Student: The target is a translation elongation factor-like protein, with this sequence: MIVSIRNMGAFTMGEKKQIGVITRYFHKIGVAAIMLDDTLSVGNKISIEGATTSFEMTVRSMQMDMKVIESGTKGQEIAIKVPDRVREKDIVYLIE

The starting design is a 65-residue minibinder: PPLSENEIYQRLYDRMIAIGQEIFRRLREAAGGDEAAIARIEELRREAHRAMMQFMASPDDQEEQ

A model of the two together, with the target as the first chain:
Amino acid sequence: MIVSIRNMGAFTMGEKKQIGVITRYFHKIGVAAIMLDDTLSVGNKISIEGATTSFEMTVRSMQMDMKVIESGTKGQEIAIKVPDRVREKDIVYLIE
Amino acid sequence: PPLSENEIYQRLYDRMIAIGQEIFRRLREAAGGDEAAIARIEELRREAHRAMMQFMASPDDQEEQ
Repeated sequence: MIVSIRNMGAFTMGEKKQIGVITRYFHKIGVAAIMLDDTLSVGNKISIEGATTSFEMTVRSMQMDMKVIESGTKGQEIAIKVPDRVREKDIVYLIE
Repeated sequence: PPLSENEIYQRLYDRMIAIGQEIFRRLREAAGGDEAAIARIEELRREAHRAMMQFMASPDDQEEQ
């Protein structure tokens, strides 16, 4: 019961959807690689959550295969700039 | 004001992406409808990005295996 309420609290009104997982963090450039389970687009707001990670951000740019892209889909591994350290297996949630 | 190391590497990363994107765009244009060449170009594009990211990985990141 309490766990359910806490999950709602990590979520804006329960509309958070898992869309990917962090596969790598490149600390020199502040870039995270994400394996996508669903669509992510530039402009989307996301949260990245894990044992030592909890923050929200807006995706301002995205790269894949040496090019800037506007969206990624399930099965693609994409790169985004992140404002804080993330770790492998941290979960990426779409907020809006 | 002096740039932090992270800012320097981010600018380098962005510049390498932009240069690579233009090079691969021109290669793709040159390939025309040659499906084998297109496939090889896309494979090279993936390899180039992966290699660039690996050179920027820290020793700690590489020890996760």

Where is the site?

Tutor: The binder's two helices face target strands carrying Phe26, Val31 and Lys81, and loops including His27 to Ile29 and Gln63 to Val68. The structures are computed rather than measured, so read every effect on binding as a prediction.

Student: What does p.Gln10Arg do in helix 1?

Tutor: It is predicted to improve binding. Arginine stays against target Ile29 but loses glutamine's hydrogen bond to that backbone and its contact with target Lys81, so the gain has no obvious explanation. This variant becomes the template, the best design so far, on which substitutions are made and judged.

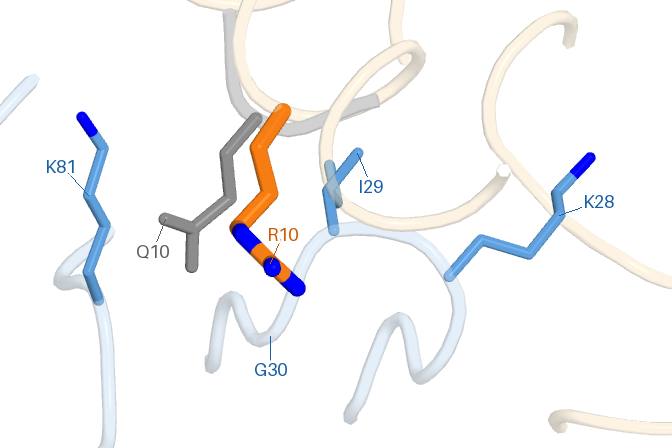
Binder p.Gln10Arg, old side chain gray and new orange, with target Lys28, Ile29 and Lys81 in blue. Each close-up shows one of several predicted models, with close polar atoms joined by dashes; the description keeps to bonds found in a majority of the models.

Student: And p.Tyr9Gln/p.Gln65Tyr?

Tutor: That ranks lower. In helix 1, glutamine only grazes target Lys28, where tyrosine packed, while the tail's position 65 leaves target Glu88. Either loss could matter.

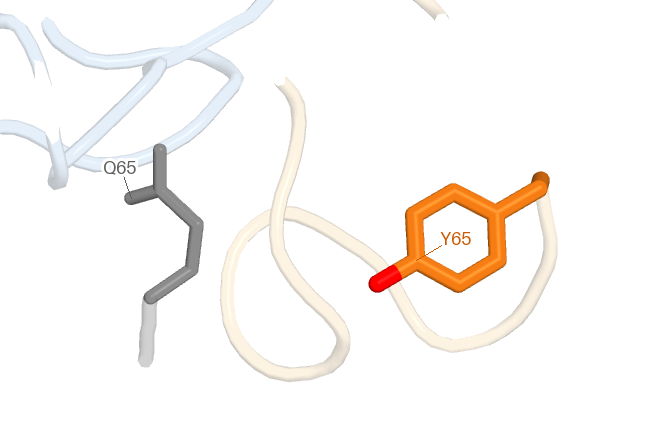
Binder p.Gln65Tyr, old binder overlaid on the new pose, with no target residue nearby.

Student: What about p.Met53Phe in helix 2?

Tutor: It is expected to reduce affinity. The ring keeps methionine's contact with target Phe26 and adds Val31, so the contacts leave the decline unexplained.

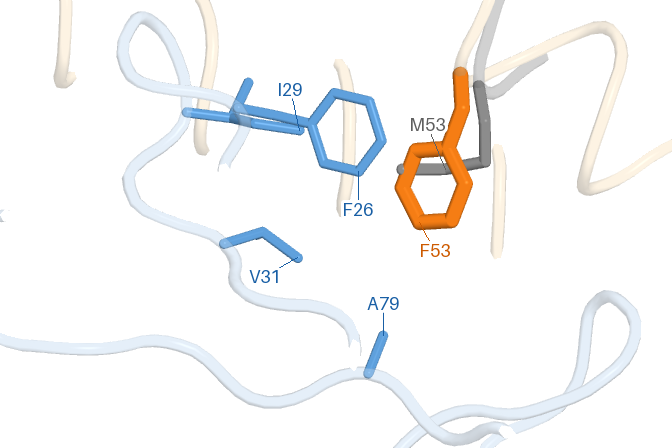
Binder p.Met53Phe with target Phe26, Ile29 and Val31.

Student: How does p.His49Thr/p.Glu64Ala fare?

Tutor: It ranks about the same, and the template stays. In helix 2, threonine keeps histidine's contact with target Asp65 and hydrogen bond to the Met66 backbone, though it stops packing against Met66. Tail position 64 hardly reaches the target either way.

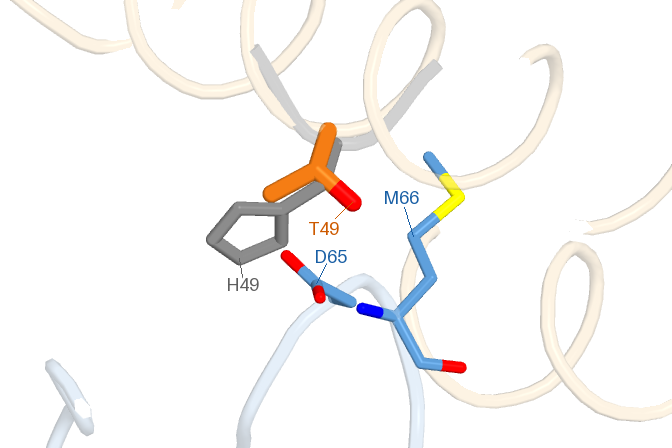
Binder p.His49Thr beside target Asp65 and Met66.

Student: And p.Ala48Pro/p.Gln65Met?

Tutor: The pair is predicted to be very harmful. Binder Pro48 rests against target Met66, but binder Met52 loses that contact, and the tail leaves target Glu88. Proline lacks a backbone amide hydrogen and may disturb helix 2, though its effect is not isolated.

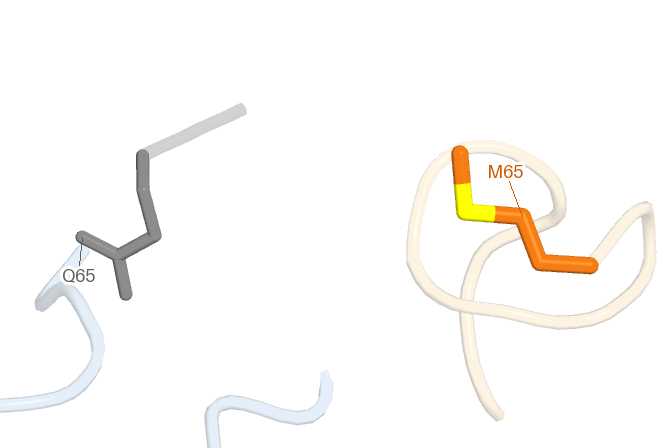
Binder p.Gln65Met, old binder overlaid on the new pose, with no target residue in range.

Student: What happens with p.Asn6Asp?

Tutor: It is predicted to be harmless, but brings no gain and is not kept. Contact with target Lys28 fades, suggesting that this packing early in helix 1 matters little.

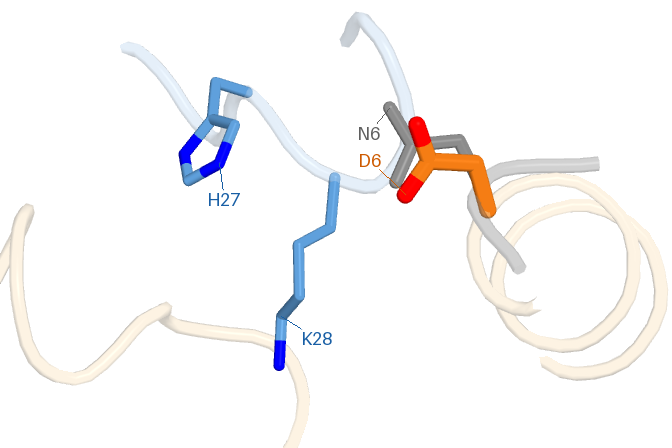
Binder p.Asn6Asp near target His27 and Lys28.

Student: What about p.His49Ser/p.Met53Phe?

Tutor: Together they are expected to enhance affinity, and both enter the template. Serine keeps target Asp65 but gives up histidine's contacts with Met66, while binder Phe53 lies against target Phe26. Since phenylalanine alone ranks lower, the benefit presumably comes from serine or from the combination.

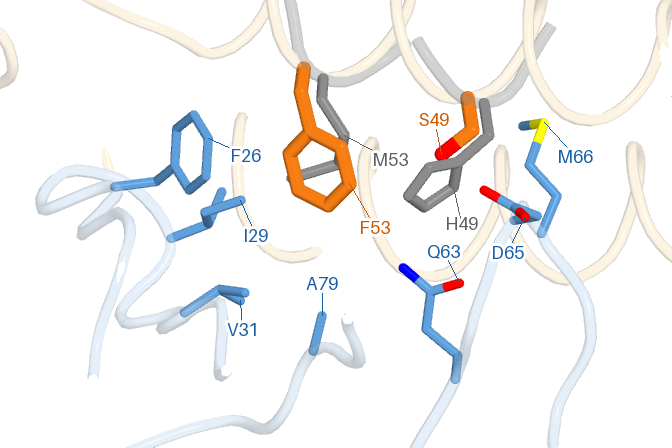
Binder p.His49Ser/p.Met53Phe with target Phe26, Val31, Asp65 and Met66.

Student: And p.Ile17Leu/p.Arg45Trp, one in each helix?

Tutor: This variant ranks far lower. Leucine retains target Gln63 and Met66. Where arginine packed against target Asp65, tryptophan gains backbone hydrogen bonds and reaches Met66 and Lys67. However, binder Gln21 loses its hydrogen bonds to the backbone of target Met66 and Val68, which may outweigh those gains.

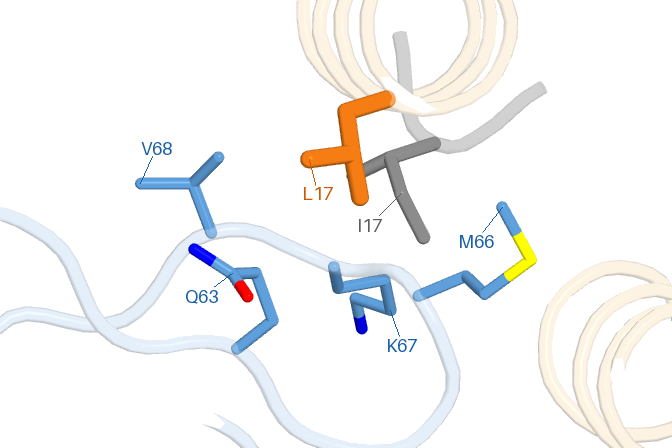
Binder p.Ile17Leu with target Gln63, Met66, Lys67 and Val68.

Student: How about p.Glu5Asp/p.Glu64Pro?

Tutor: It is inferior by the score. Position 5 in helix 1 has no lasting target contact either way. Proline removes the tail's salt bridge to target Arg87, present in this template, which seems the likelier cause.

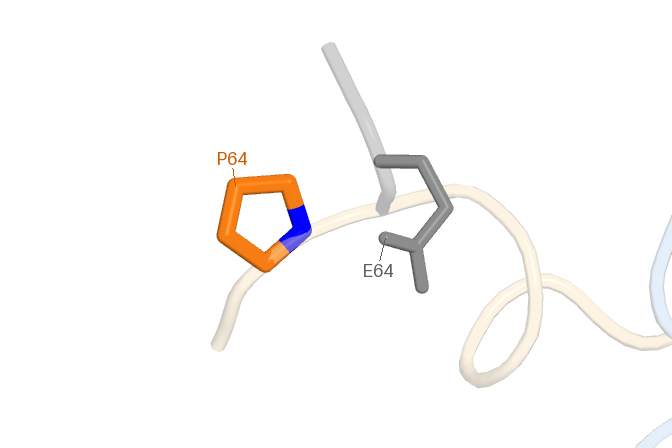
Binder p.Glu64Pro, old binder overlaid on the new pose, with no target residue close by.

Student: What comes of p.Tyr13Arg/p.Glu63Asp?

Tutor: It is predicted to impair binding severely. In helix 1, Tyr13 packs against target Ile29, Val31 and Lys81 and hydrogen-bonds to Gln63, whereas binder Glu63 has no steady partner. The variant cannot be placed reliably, so its contacts are unknown, but the missing ring is a reasonable suspect.

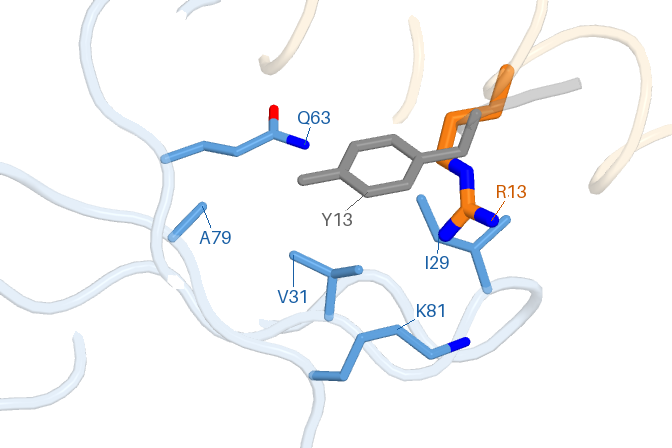
Binder p.Tyr13Arg with target Ile29, Val31, Gln63 and Lys81.

Student: And p.Ser49Arg?

Tutor: Affinity is expected to drop sharply. Serine touches only target Asp65; arginine adds Met66 packing and salt bridges to Asp65 and Glu77. Those contacts do not explain the loss, though confining a long, charged side chain may be costly.

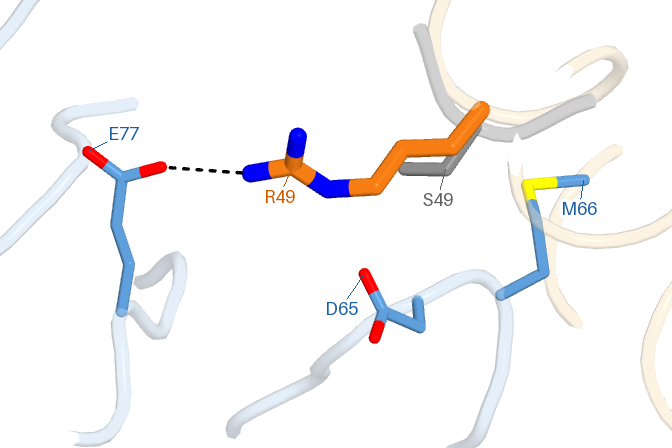
Binder p.Ser49Arg among target Asp65, Met66 and Glu77.

Student: What does p.Gly20Phe do in helix 1?

Tutor: It ranks much lower. Glycine just brushes target Met66, and the ring packs against it. Meanwhile binder Ile17 loses target Gln63, and binder Gln21 loses its backbone hydrogen bond with Met66. Added bulk may keep the helix from settling against this loop.

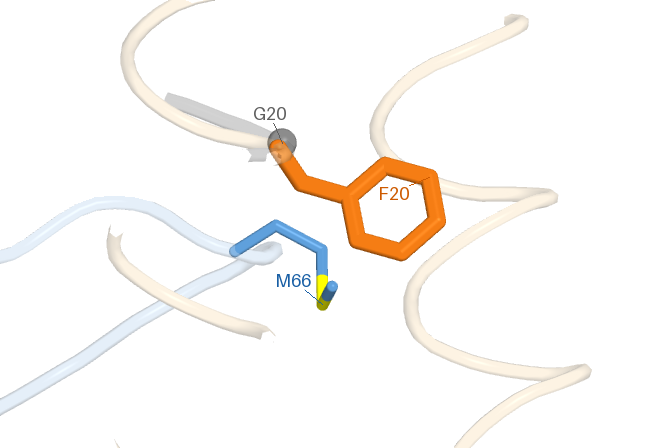
Binder p.Gly20Phe beside target Met66.

Student: And p.Gly20Ser/p.Arg45Ser?

Tutor: That is far inferior by the score. Binder Ser20 meets target Met66, while Ser45 trades packing against target Asp65 for a hydrogen bond to its backbone. Even a small side chain may crowd position 20, but losing arginine could also be responsible.

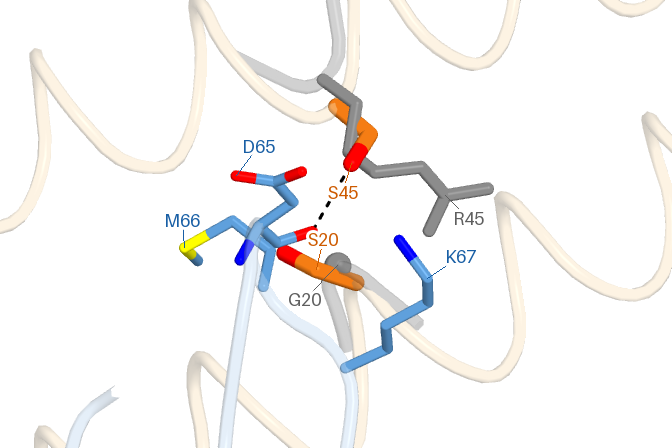
Binder p.Gly20Ser/p.Arg45Ser with target Asp65, Met66 and Lys67.

Student: What about p.Met56Phe/p.Glu63Asp?

Tutor: The pair is predicted to be helpful and joins the template. Late in helix 2, phenylalanine takes over methionine's hydrophobic contact with target Ile29. Binder Asp63 only skims target Arg85 and Arg87, but its neighbors Asp60 and Asp61 gain backbone hydrogen bonds to Arg85, and Asp61 meets target Tyr25. Neither substitution can be credited alone.

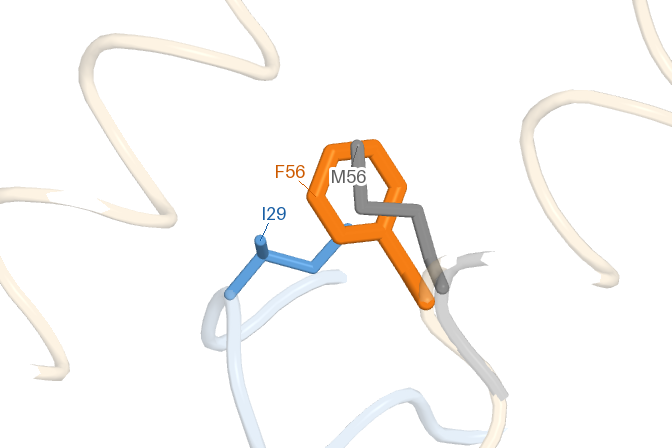
Binder p.Met56Phe beside target Ile29.

Student: How does p.Tyr13Val fare?

Tutor: It is expected to reduce affinity greatly. Valine keeps target Ile29 but loses Val31, Lys81 and the hydrogen bond to Gln63. This single substitution suggests that the position needs tyrosine's reach, its hydroxyl, or both.

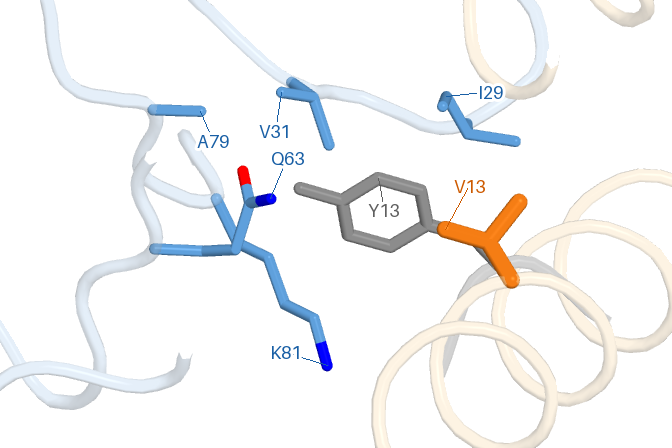
Binder p.Tyr13Val with target Ile29, Val31, Gln63 and Lys81.

Student: And p.Phe53Ile?

Tutor: Isoleucine ranks lower. It still touches target Phe26, but binder Asp60 and Asp61 lose their hydrogen bonds to target Arg85. In this template, a flat ring may seat helix 2 and the tail better than a branched side chain.

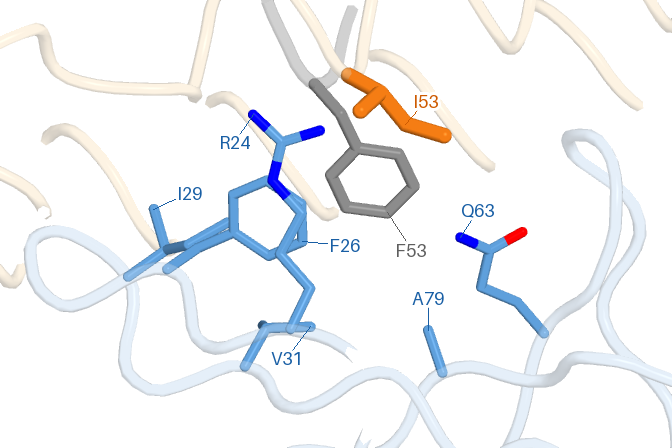
Binder p.Phe53Ile with target Phe26, Ile29 and Val31.

Student: What happens with p.Tyr9Glu/p.Ile17Ser?

Tutor: Binding is predicted to be strongly impaired. Glutamate still lies against target Lys28. Serine hydrogen-bonds to target Gln63 but gives up isoleucine's packing against Gln63 and Met66, and binder Gln21 loses its bonds to that loop's backbone. Lost hydrophobic cover is a plausible cause, though not isolated.

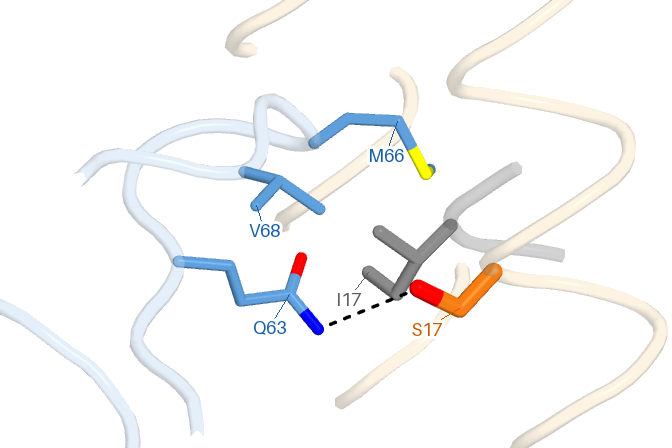
Binder p.Ile17Ser near target Gln63, Met66 and Val68.

Student: And p.Tyr13Gln/p.Ser49Asn?

Tutor: It ranks far lower. Of tyrosine's target partners, glutamine keeps only Ile29. Asparagine adds packing and a backbone hydrogen bond at target Met66, while binder Gln21 loses its own bond there. The valine result suggests that removing tyrosine accounts for much of this.

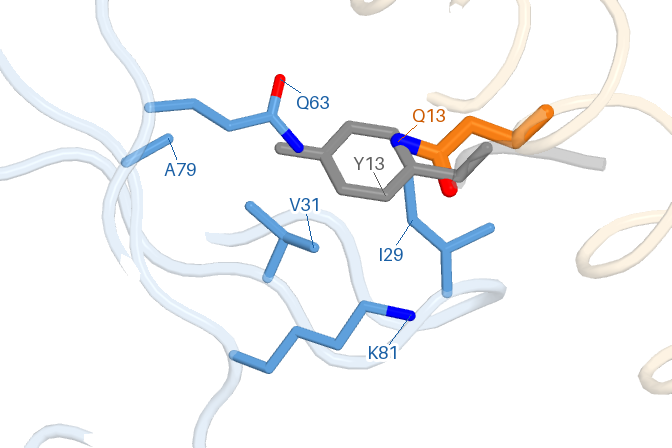
Binder p.Tyr13Gln with target Ile29, Val31, Gln63 and Lys81.

Student: What about p.Tyr9Phe/p.Arg45Val?

Tutor: The pair is predicted to be harmful. Phenylalanine preserves contact with target Lys28, and valine keeps target Asp65 while adding Met66. Elsewhere, binder Gln21 stops packing against target Val68, and binder Ser49 shifts from Asp65 to Met66. Which substitution is responsible is unclear.

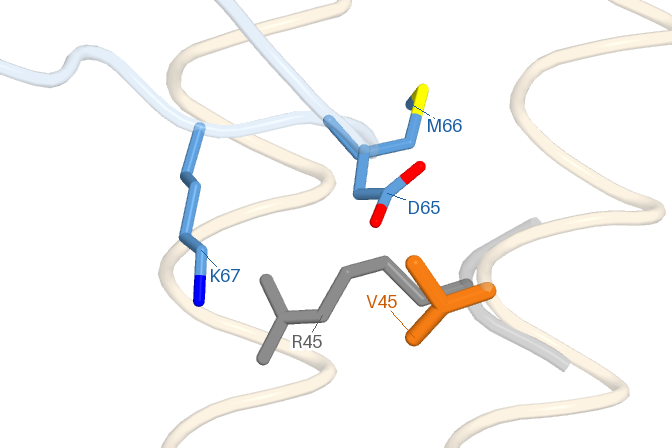
Binder p.Arg45Val beside target Asp65, Met66 and Lys67.

Student: Which design is best overall?

Tutor: The template carrying p.Gln10Arg/p.His49Ser/p.Met53Phe/p.Met56Phe/p.Glu63Asp ranks far higher than the start, and its interface is predicted with confidence. Its sequence is: PPLSENEIYRRLYDRMIAIGQEIFRRLREAAGGDEAAIARIEELRREASRAMFQFFASPDDQDEQ

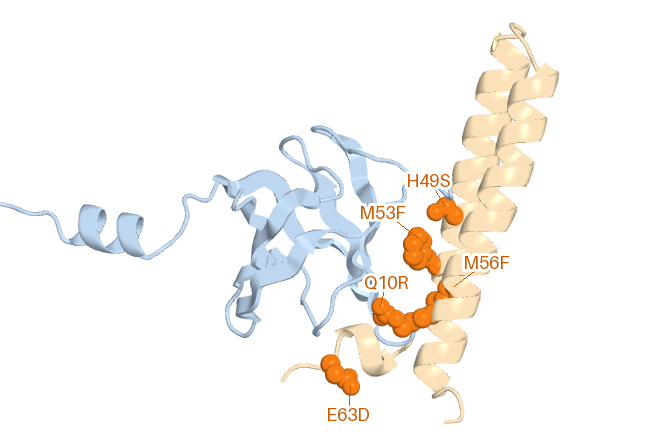
The final complex, target pale blue and binder pale orange, with side chains that differ from the start as orange spheres.

Student: So what does this target want from a binder?

Tutor: On helix 1, the predictions favor Tyr13 spanning target Ile29, Val31 and Lys81 while bonding to Gln63, hydrophobic Ile17 against target Met66, and glycine at position 20. Binder Arg10 sits against target Ile29, and binder Tyr9 against target Lys28. Binder Asp14 pairs with target Lys81 and binder Gln21 holds the backbone of target Met66 and Val68, although neither is varied.

On helix 2, they favor Arg45 and small Ser49 beside target Asp65, together with phenylalanines at 53 and 56 against target Phe26 and Ile29, followed by a tail that reaches target Arg85. The serine and both rings are gains made in pairs, so context matters.

They disfavor replacing Tyr13, adding bulk at 20 and putting arginine at 49. Paired substitutions also caution against serine at 17, proline at 48 and replacing Arg45. Extra contacts around target Met66 are no guarantee of better predicted binding, especially when binder Gln21 loses its hydrogen bonds.